Tuning a nanobody against an Imm-5-like domain

The target is an Imm-5-like domain-containing protein from the Terrabacteria group: MDLYFGELGAAFLETKKEDRTMDMNQFSLVKHDPEILKLLATTEHKAAAQWALDCLNRVLPVFEGKYPDEKIPMHAVQILKDWMNDKIPMWEARKYCWTVLKLARELEPQDKASCQIVRAASHCLATCHVPTHSEGTAMYAISAIQHLNREKSKADTIARMESERQWQMKRLLELREKSVSNAPVHP

The starting binder is a nanobody: QVKLEESGGGLVQAGGSLRLSCAASERTFSRYDVAWFRQAPGAEREFVAVIDSYRGSTYYADSVKGRFTISRDNAKVTVYLQMNNLKREDTAVYFCAVFRDWADVDNPDEAKYWGQGTQVTVSS

Modelled complex:
């Protein structure tokens, strides 16, 4: 584990002219949160979808402010809501993920922060199929925050990312409690 | 644990065709979304095509759409990539990979298993 991150980080740092910019590898995009994944394994499916929406909405306004005419992420949000309200089936809702992923690929070379917001939106919609995609939304939302703060100190950027993860965890636990409270009681 | 083995690569002239196979060791393979990636010398691995396990929907990179066809035969525990009208830029090592969900194909680190690769070389 440490060697995996160290090798990637070291190679990346060597090519960046010894720049002190925030190294994504320290928070690690490839590092899933096992506590969140464990919680999601027992989270009601539509509660996971609502959590993905809540995580996405923390960063989506930044995208909408920068690209007000680009409606693809808003459409993905609406499609997920339609699935949550039983208006469309999962296999129809899921198709739009391809369109969202294409947008992220187009943005990646010129606007990495916006790319990560769009990736968060794709994972948000994919939650209609598999609830653990909501953890992908959470991860990419934090990645977006990292890129939006790239000119700040490493310590300040890490603190902002940690604060957001804490908010995400608190929100997941709240939604799990609402789901249990609303579940029918049976013999 | 799923073990993947690609085959069917080789040398072919531009305009020609090849069919790649990705065979799996376990029948649980039929529950995964399966993708093909390729890596040209000195380049990053790039997505080529994916077939989903649920309804067999297929998605293609723009560079291969209309020329390549991905298909799957669950009885043989195999996924195929039919490559037609091959171009020199299609020269690469081709890898199959399995994903829990194809929505993850934009991040190759999310693949659960990779094959070892098969070389495709397109000559002029």
């Amino acid at each position: 584990m440490d060697l995996y991150f160290g090798e990637l980080g070291a190679a990346f740092l060597e090519t960046k002219k010894e720049d002190r910019t925030m190294d994504m590898n320290q928070f690690s995009l490839v590092k899933h949160d096992p506590e969140i994944l464990k919680l999601l394994a027992t989270t009601e499916h539509k509660a996971a979808a609502q959590w993905a929406l809540d995580c996405l909405n923390r960063v989506l306004p930044v995208f909408e402010g920068k690209y007000p005419d680009e409606k693809i992420p808003m459409h993905a949000v609406q499609i997920l809501k339609d699935w949550m309200n039983d208006k469309i089936p999962m296999w129809e809702a899921r198709k739009y993920c391809w369109t969202v992923l294409k947008l992220a690929r187009e943005l990646e070379p010129q606007d990495k922060a916006s790319c990560q917001i769009v990736r968060a939106a794709s994972h948000c919609l994919a939650t209609c199929h598999v609830p653990t995609h909501s953890e992908g939304t959470a991860m990419y939302a934090i990645s977006a925050i990292q890129h939006l703060n790239r000119e700040k100190s490493k310590a300040d950027t890490i603190a902002r990312m940690e604060s957001e993860r804490q908010w995400q965890m608190k929100r997941l636990l709240e939604l799990r409690e609402k789901s249990v409270s609303n579940a029918p009681v049976h013999p | 644990q799923v073990k993947l083995e690609e085959s069917g690569g080789g040398l072919v002239q531009a305009g020609g065709s090849l069919r790649l196979s990705c065979a799996a060791s376990e029948r649980t393979f039929s529950r995964y979304d399966v993708a093909w990636f390729r890596q040209a010398p000195g380049a990053e691995r790039e997505f080529v095509a994916v077939i989903d396990s649920y309804r067999g929907s297929t998605y293609y990179a723009d560079s291969v759409k209309g020329r390549f066809t991905i298909s799957r035969d669950n009885a043989k525990v195999t996924v195929y990539l039919q490559m037609n009208n091959l171009k020199r830029e299609d020269t690469a090592v081709y890898f199959c990979a399995v994903f829990r969900d194809w929505a993850d194909v934009d991040n190759p680190d999310e693949a659960k298993y990779w094959g070892q690769g098969t070389q495709v070389t397109v000559s002029s």

Numbering runs sequentially along each chain and follows no antibody scheme. Every structure and change in binding comes from computation, not experiment.

The site is largely helical. Target Arg94 forms salt bridges with binder Asp33 (CDR1), Asp52 (CDR2) and Asp101 (CDR3). Target Trp91 meets CDR2, while target Trp98 meets CDR2, CDR3 and framework Phe47. Each variant carries replacements in the best binder so far, called the template.

1. Val105Ile/Glu110Lys alters CDR3, where Val105 grazes target Trp98 and Glu110 hydrogen-bonds to target His32. Predicted affinity rises, and this variant becomes the template. The binder shifts, seating Ile105 against Trp98, while Lys110 finds no steady partner and binder Arg100 loses its hydrogen bond to target Thr132. Added hydrophobic contact may outweigh the lost bonds, though neither replacement is tested alone.

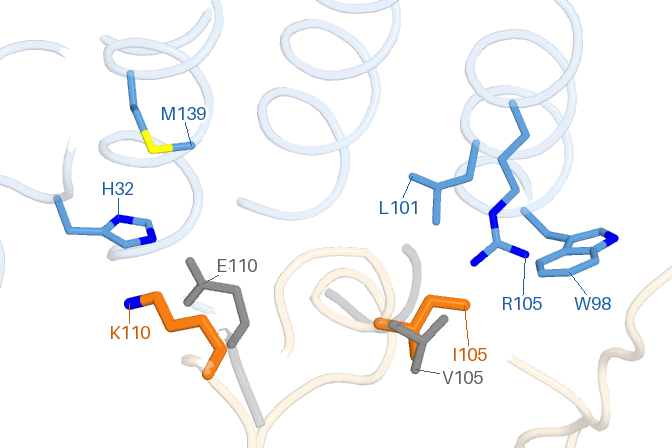
Val105Ile and Glu110Lys, old side chains gray and new ones orange, with target His32, Trp98 and Leu101 in blue. Dashes in these pictures mark polar contacts in a single prediction; the text goes by what most predictions agree on, which may be fewer bonds.

2. Ser53Gly/Trp102Phe replaces a CDR2 serine with no lasting target contact and a CDR3 tryptophan lying against target Arg94, Cys97, Trp98 and Leu101. Interaction is predicted to be favoured, and both replacements are kept. Gly53 stays free and Phe102 retains the same neighbours. Binder Ile105 reaches Leu101, while Asp101 loses a hydrogen bond to target His133. The smaller ring may fit more easily against the helix, although glycine's flexibility could also contribute.

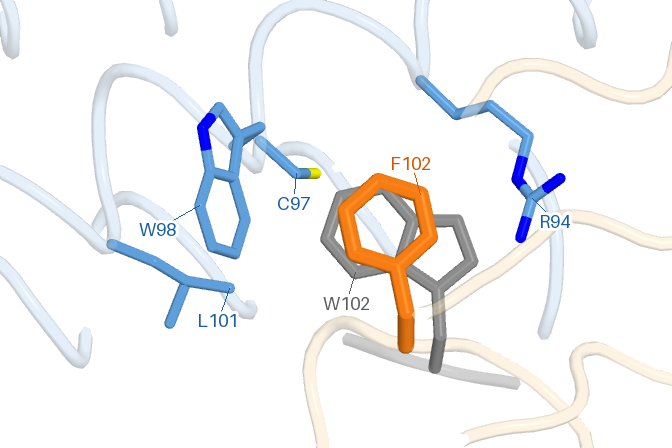
Trp102Phe with target Arg94, Cys97, Trp98 and Leu101.

3. Phe102Trp/Asn107Thr returns tryptophan to that patch and replaces a CDR3 asparagine hydrogen-bonded to target Tyr140. The prediction is a far worse binder, so the template stands. Thr107 preserves the bond, but Trp102 contacts only target Cys97 and Trp98, and binder Asp104 leaves target His133. Together with the previous variant, this suggests that tryptophan is too bulky here.

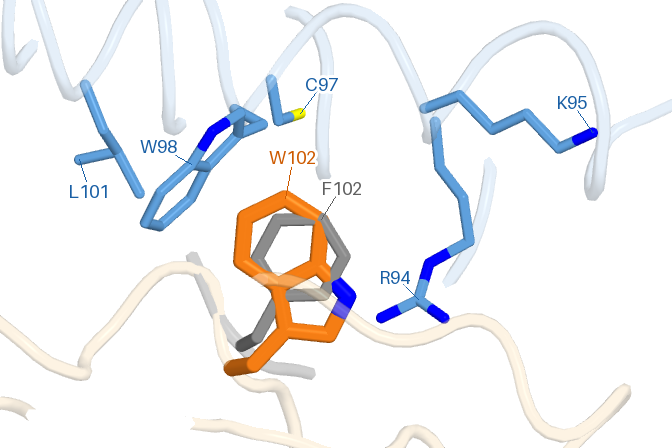
Phe102Trp with target Arg94, Cys97, Trp98 and Leu101.

4. Arg55Gly/Arg100Pro replaces arginines resting on target Trp91 (from CDR2) and Val130 (from CDR3). The computed result is a large loss of binding relative to the template. The pose moves, Gly55 has no steady contact, and Pro100 only brushes target His129 and Val130. Glycine cannot cover an aromatic ring, and proline may distort CDR3; either could be responsible.

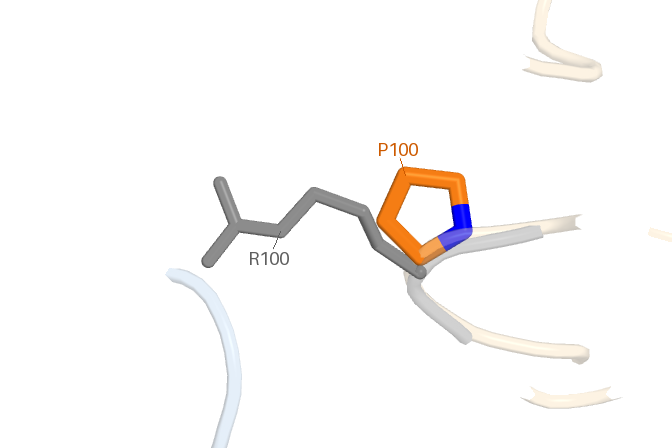
Arg100Pro, with the old binder laid onto the new pose.

5. Asp52Lys/Ile105Thr changes a salt-bridge partner of target Arg94 and a hydrophobic neighbour of target Leu101. Predicted affinity sinks far below the template's, and no reliable binding geometry emerges. Lysine probably repels the arginine, while threonine offers less nonpolar surface.

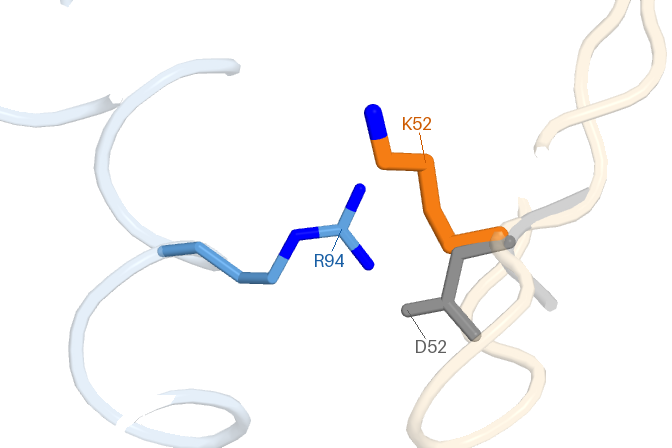
Asp52Lys with target Arg94, laid onto the template's pose.

6. Asp52Trp/Phe102Tyr changes the same aspartate and the ring lying along target Arg94, Cys97, Trp98 and Leu101. Interaction is predicted to be strongly disfavoured, and the binder cannot be placed with confidence. Tryptophan removes a complementary charge and adds bulk, and tyrosine's hydroxyl may be hard to bury.

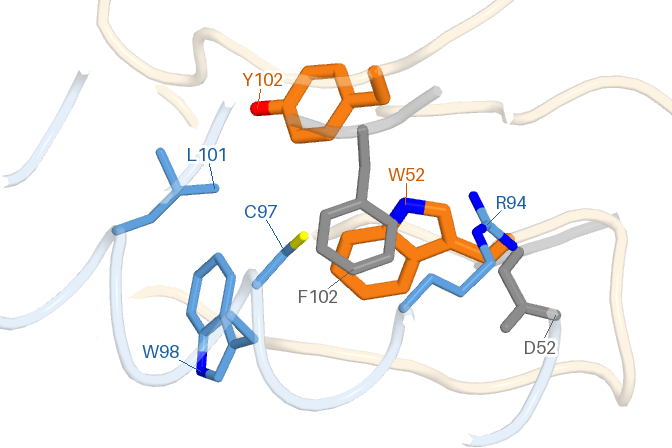
Asp52Trp and Phe102Tyr on the template's pose, with target Arg94, Cys97, Trp98 and Leu101.

7. Asp33Tyr/Asp104Ser replaces the CDR1 partner of target Arg94 and a CDR3 residue touching target His133. The modelled binder is far worse, and its position is uncertain. Exchanging a compact carboxylate for a neutral ring beside Arg94 is a plausible cause, although serine's effect cannot be separated.

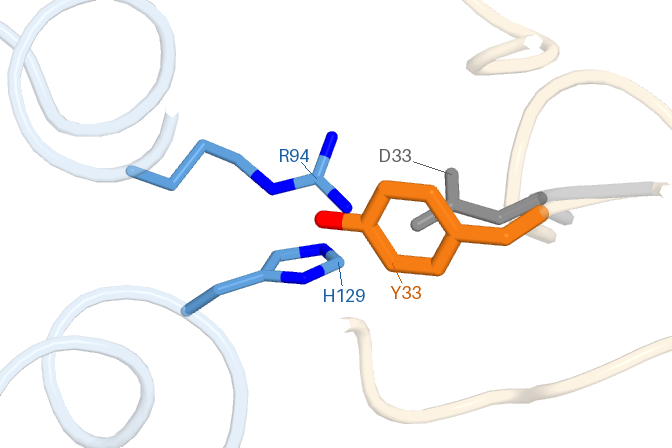
Asp33Tyr on the template's pose, with target Arg94 and His129.

8. Tyr54Asn/Asp101Gly alters a CDR2 ring touching target Trp91 and an aspartate that pairs with target Arg94, hydrogen-bonds to His129 and lies against His133. Computed binding shows a large loss, with no dependable pose. Glycine can supply none of those side-chain interactions, and the missing aromatic ring may add to the cost.

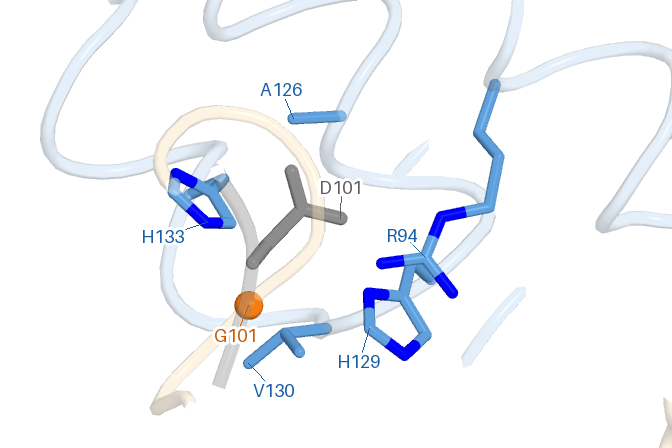
Asp101Gly with target Arg94, His129 and His133.

9. Asp101Leu/Asp104Ser replaces both CDR3 aspartates touching target His133, the first also bonded to target Arg94 and His129. Expected affinity falls far below the template's. The binder adopts a different pose, with Leu101 skimming target Trp98 and Ser104 against target Lys95. Leucine resembles aspartate in shape, so the loss of charge and hydrogen bonding probably matters.

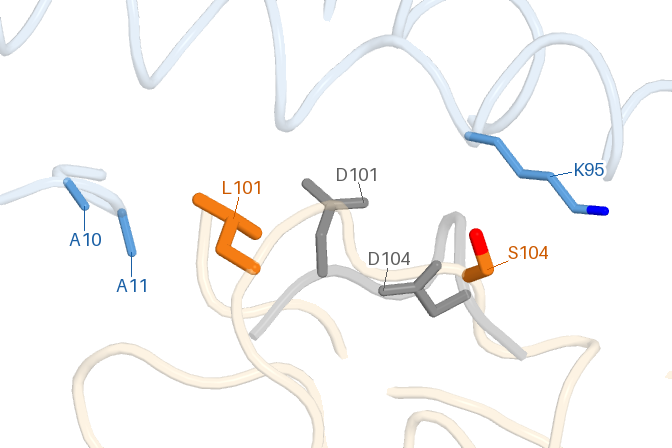
Asp101Leu and Asp104Ser with target Ala10, Ala11 and Lys95, the old binder laid onto the new pose.

10. Arg55Val/Ile105Tyr changes the residues against target Trp91 and Leu101, respectively. Modelled interaction is strongly disfavoured, and the new contacts cannot be trusted. Valine may be too short to cover Trp91, and tyrosine too large for isoleucine's place.

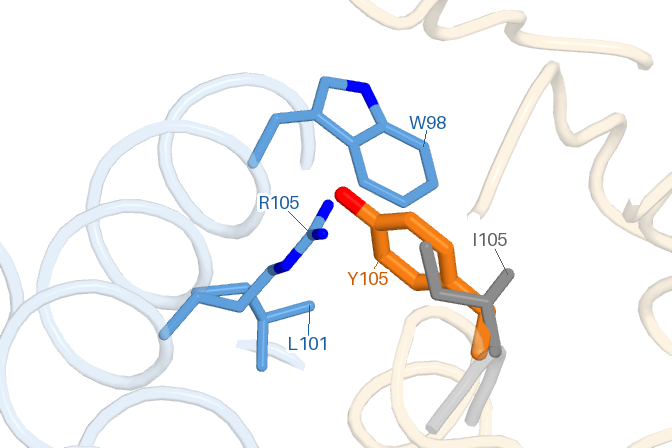
Ile105Tyr with target Trp98, Leu101 and Arg105.

11. Tyr59Leu/Ile105Glu replaces a CDR2 ring on target Trp98 and, again, the isoleucine on target Leu101. This gives a far worse predicted binder with no settled pose. Leucine gives up aromatic contact, and glutamate's charge probably suits the hydrophobic patch poorly, despite target Arg105 nearby.

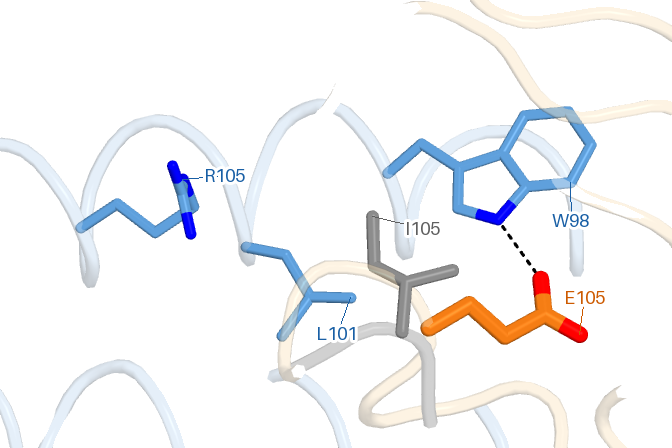
Ile105Glu with target Trp98, Leu101 and Arg105.

12. Arg100Lys/Ala103Val alters CDR3, where Arg100 rests on target Val130 and Ala103 only just reaches target Leu101, Ser122, His123, Ala126 and His133. The computed result is a gain in binding, making this the new template. Lys100 stays on Val130, and Val103 fits snugly among alanine's former neighbours. Binder Ile105 moves from target Leu101 to Trp98, binder Asp104 leaves His133, and framework Asp62 loses its salt bridge to target Lys102. Valine probably fills a hollow that alanine leaves partly empty, though lysine may contribute.

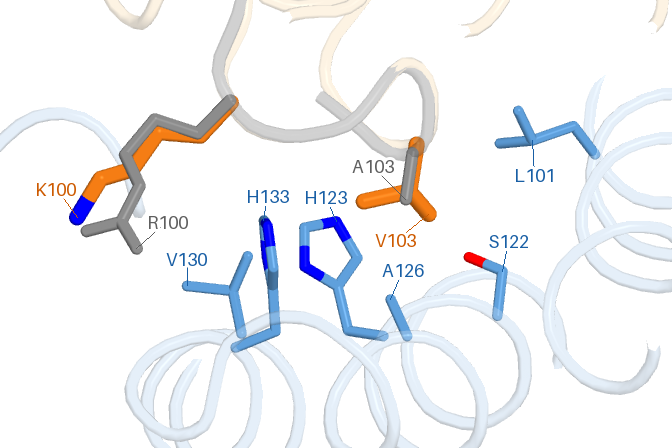
Arg100Lys and Ala103Val with target Leu101, Ser122, His123, Ala126, Val130 and His133.

13. Asp33Glu/Ser57Pro lengthens a partner of target Arg94 and replaces a CDR2 serine grazing target Lys95. Predicted affinity drops far below the template's. Both contacts survive, but the pose shifts: binder Lys100 leaves target Val130, Val103 leaves target Leu101, and Tyr54 trades target His129 for Trp91. The longer acid or the rigid proline may push the loops out of register.

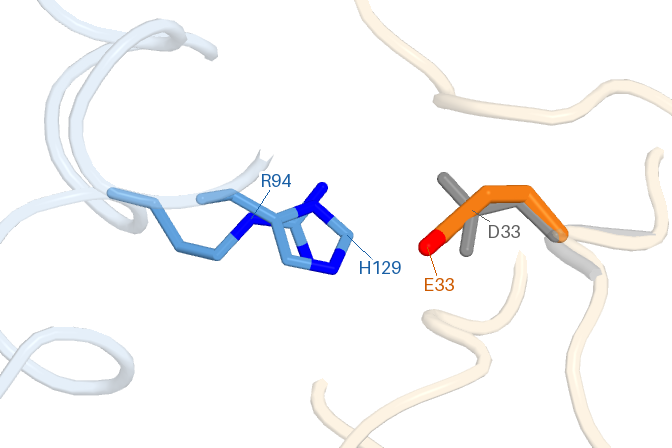
Asp33Glu with target Arg94 and His129, the old binder laid onto the new pose.

14. Lys100Leu/Phe102Val changes the residue on target Val130 and the ring along target Arg94, Cys97, Trp98 and Leu101. Interaction is predicted to be essentially unaffected, so the template is retained. Val102 reaches only Cys97 and Trp98, while Leu100 contacts target His129 and Val130 and makes a backbone hydrogen bond to Arg94. Gains at one position may offset losses at the other.

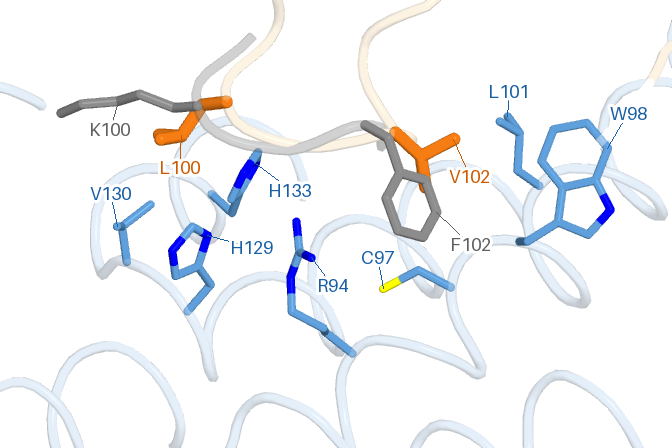
Lys100Leu and Phe102Val with target Arg94, Cys97, Trp98, His129 and Val130.

15. Lys100Arg/Lys110Glu restores two starting residues. In the template, Lys100 touches target Val130, and Lys110 now hydrogen-bonds to target His32. Computed binding is near parity, and the template stays. Arg100 hydrogen-bonds to target Thr132 and Glu110 to His32, suggesting that these target loops accept alternative partners.

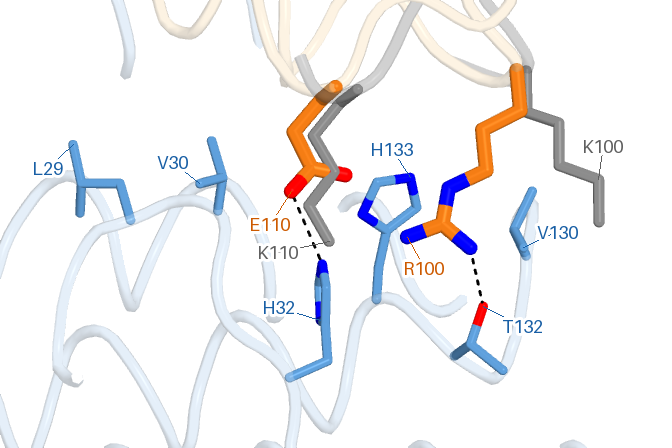
Lys100Arg and Lys110Glu with target His32, Val130 and Thr132.

The best design is variant 12, which carries Ser53Gly/Arg100Lys/Trp102Phe/Ala103Val/Val105Ile/Glu110Lys and is predicted to bind far better than the starting nanobody: QVKLEESGGGLVQAGGSLRLSCAASERTFSRYDVAWFRQAPGAEREFVAVIDGYRGSTYYADSVKGRFTISRDNAKVTVYLQMNNLKREDTAVYFCAVFKDFVDIDNPDKAKYWGQGTQVTVSS

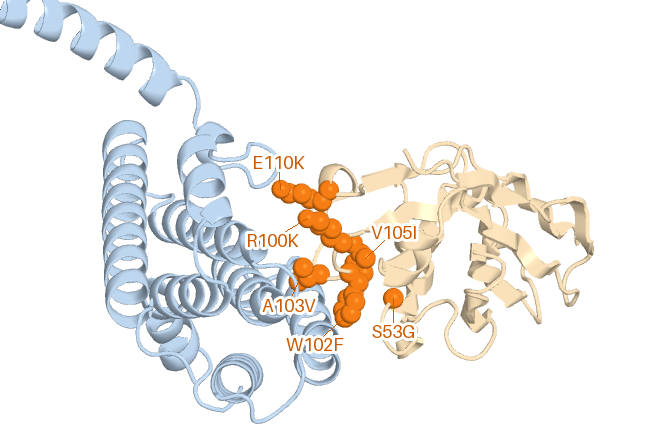
The final complex, target pale blue and binder pale orange, with side chains that differ from the start as orange spheres.

The predictions favour a binder that surrounds target Arg94 with aspartates at positions 33, 52 and 101. Beside them, they favour moderately sized hydrophobic residues in CDR3: Phe102 along target Cys97, Trp98 and Leu101, Val103 in the hollow by target Ala126, and Ile105 on target Trp98. The best design also keeps Phe47 and Tyr59 on target Trp98, Tyr54 on target Met90 and His129, Arg55 over target Trp91, and Asp106 paired with target Arg105 and Arg119. Binder positions 100 and 110 appear more permissive.

Because the replacements come in pairs, individual effects remain inferences. Within that limit, the predictions argue against altering the aspartates around Arg94, shortening binder residue 55, or placing proline at 57 or 100, tryptophan at 102, or a polar or bulky side chain at 105.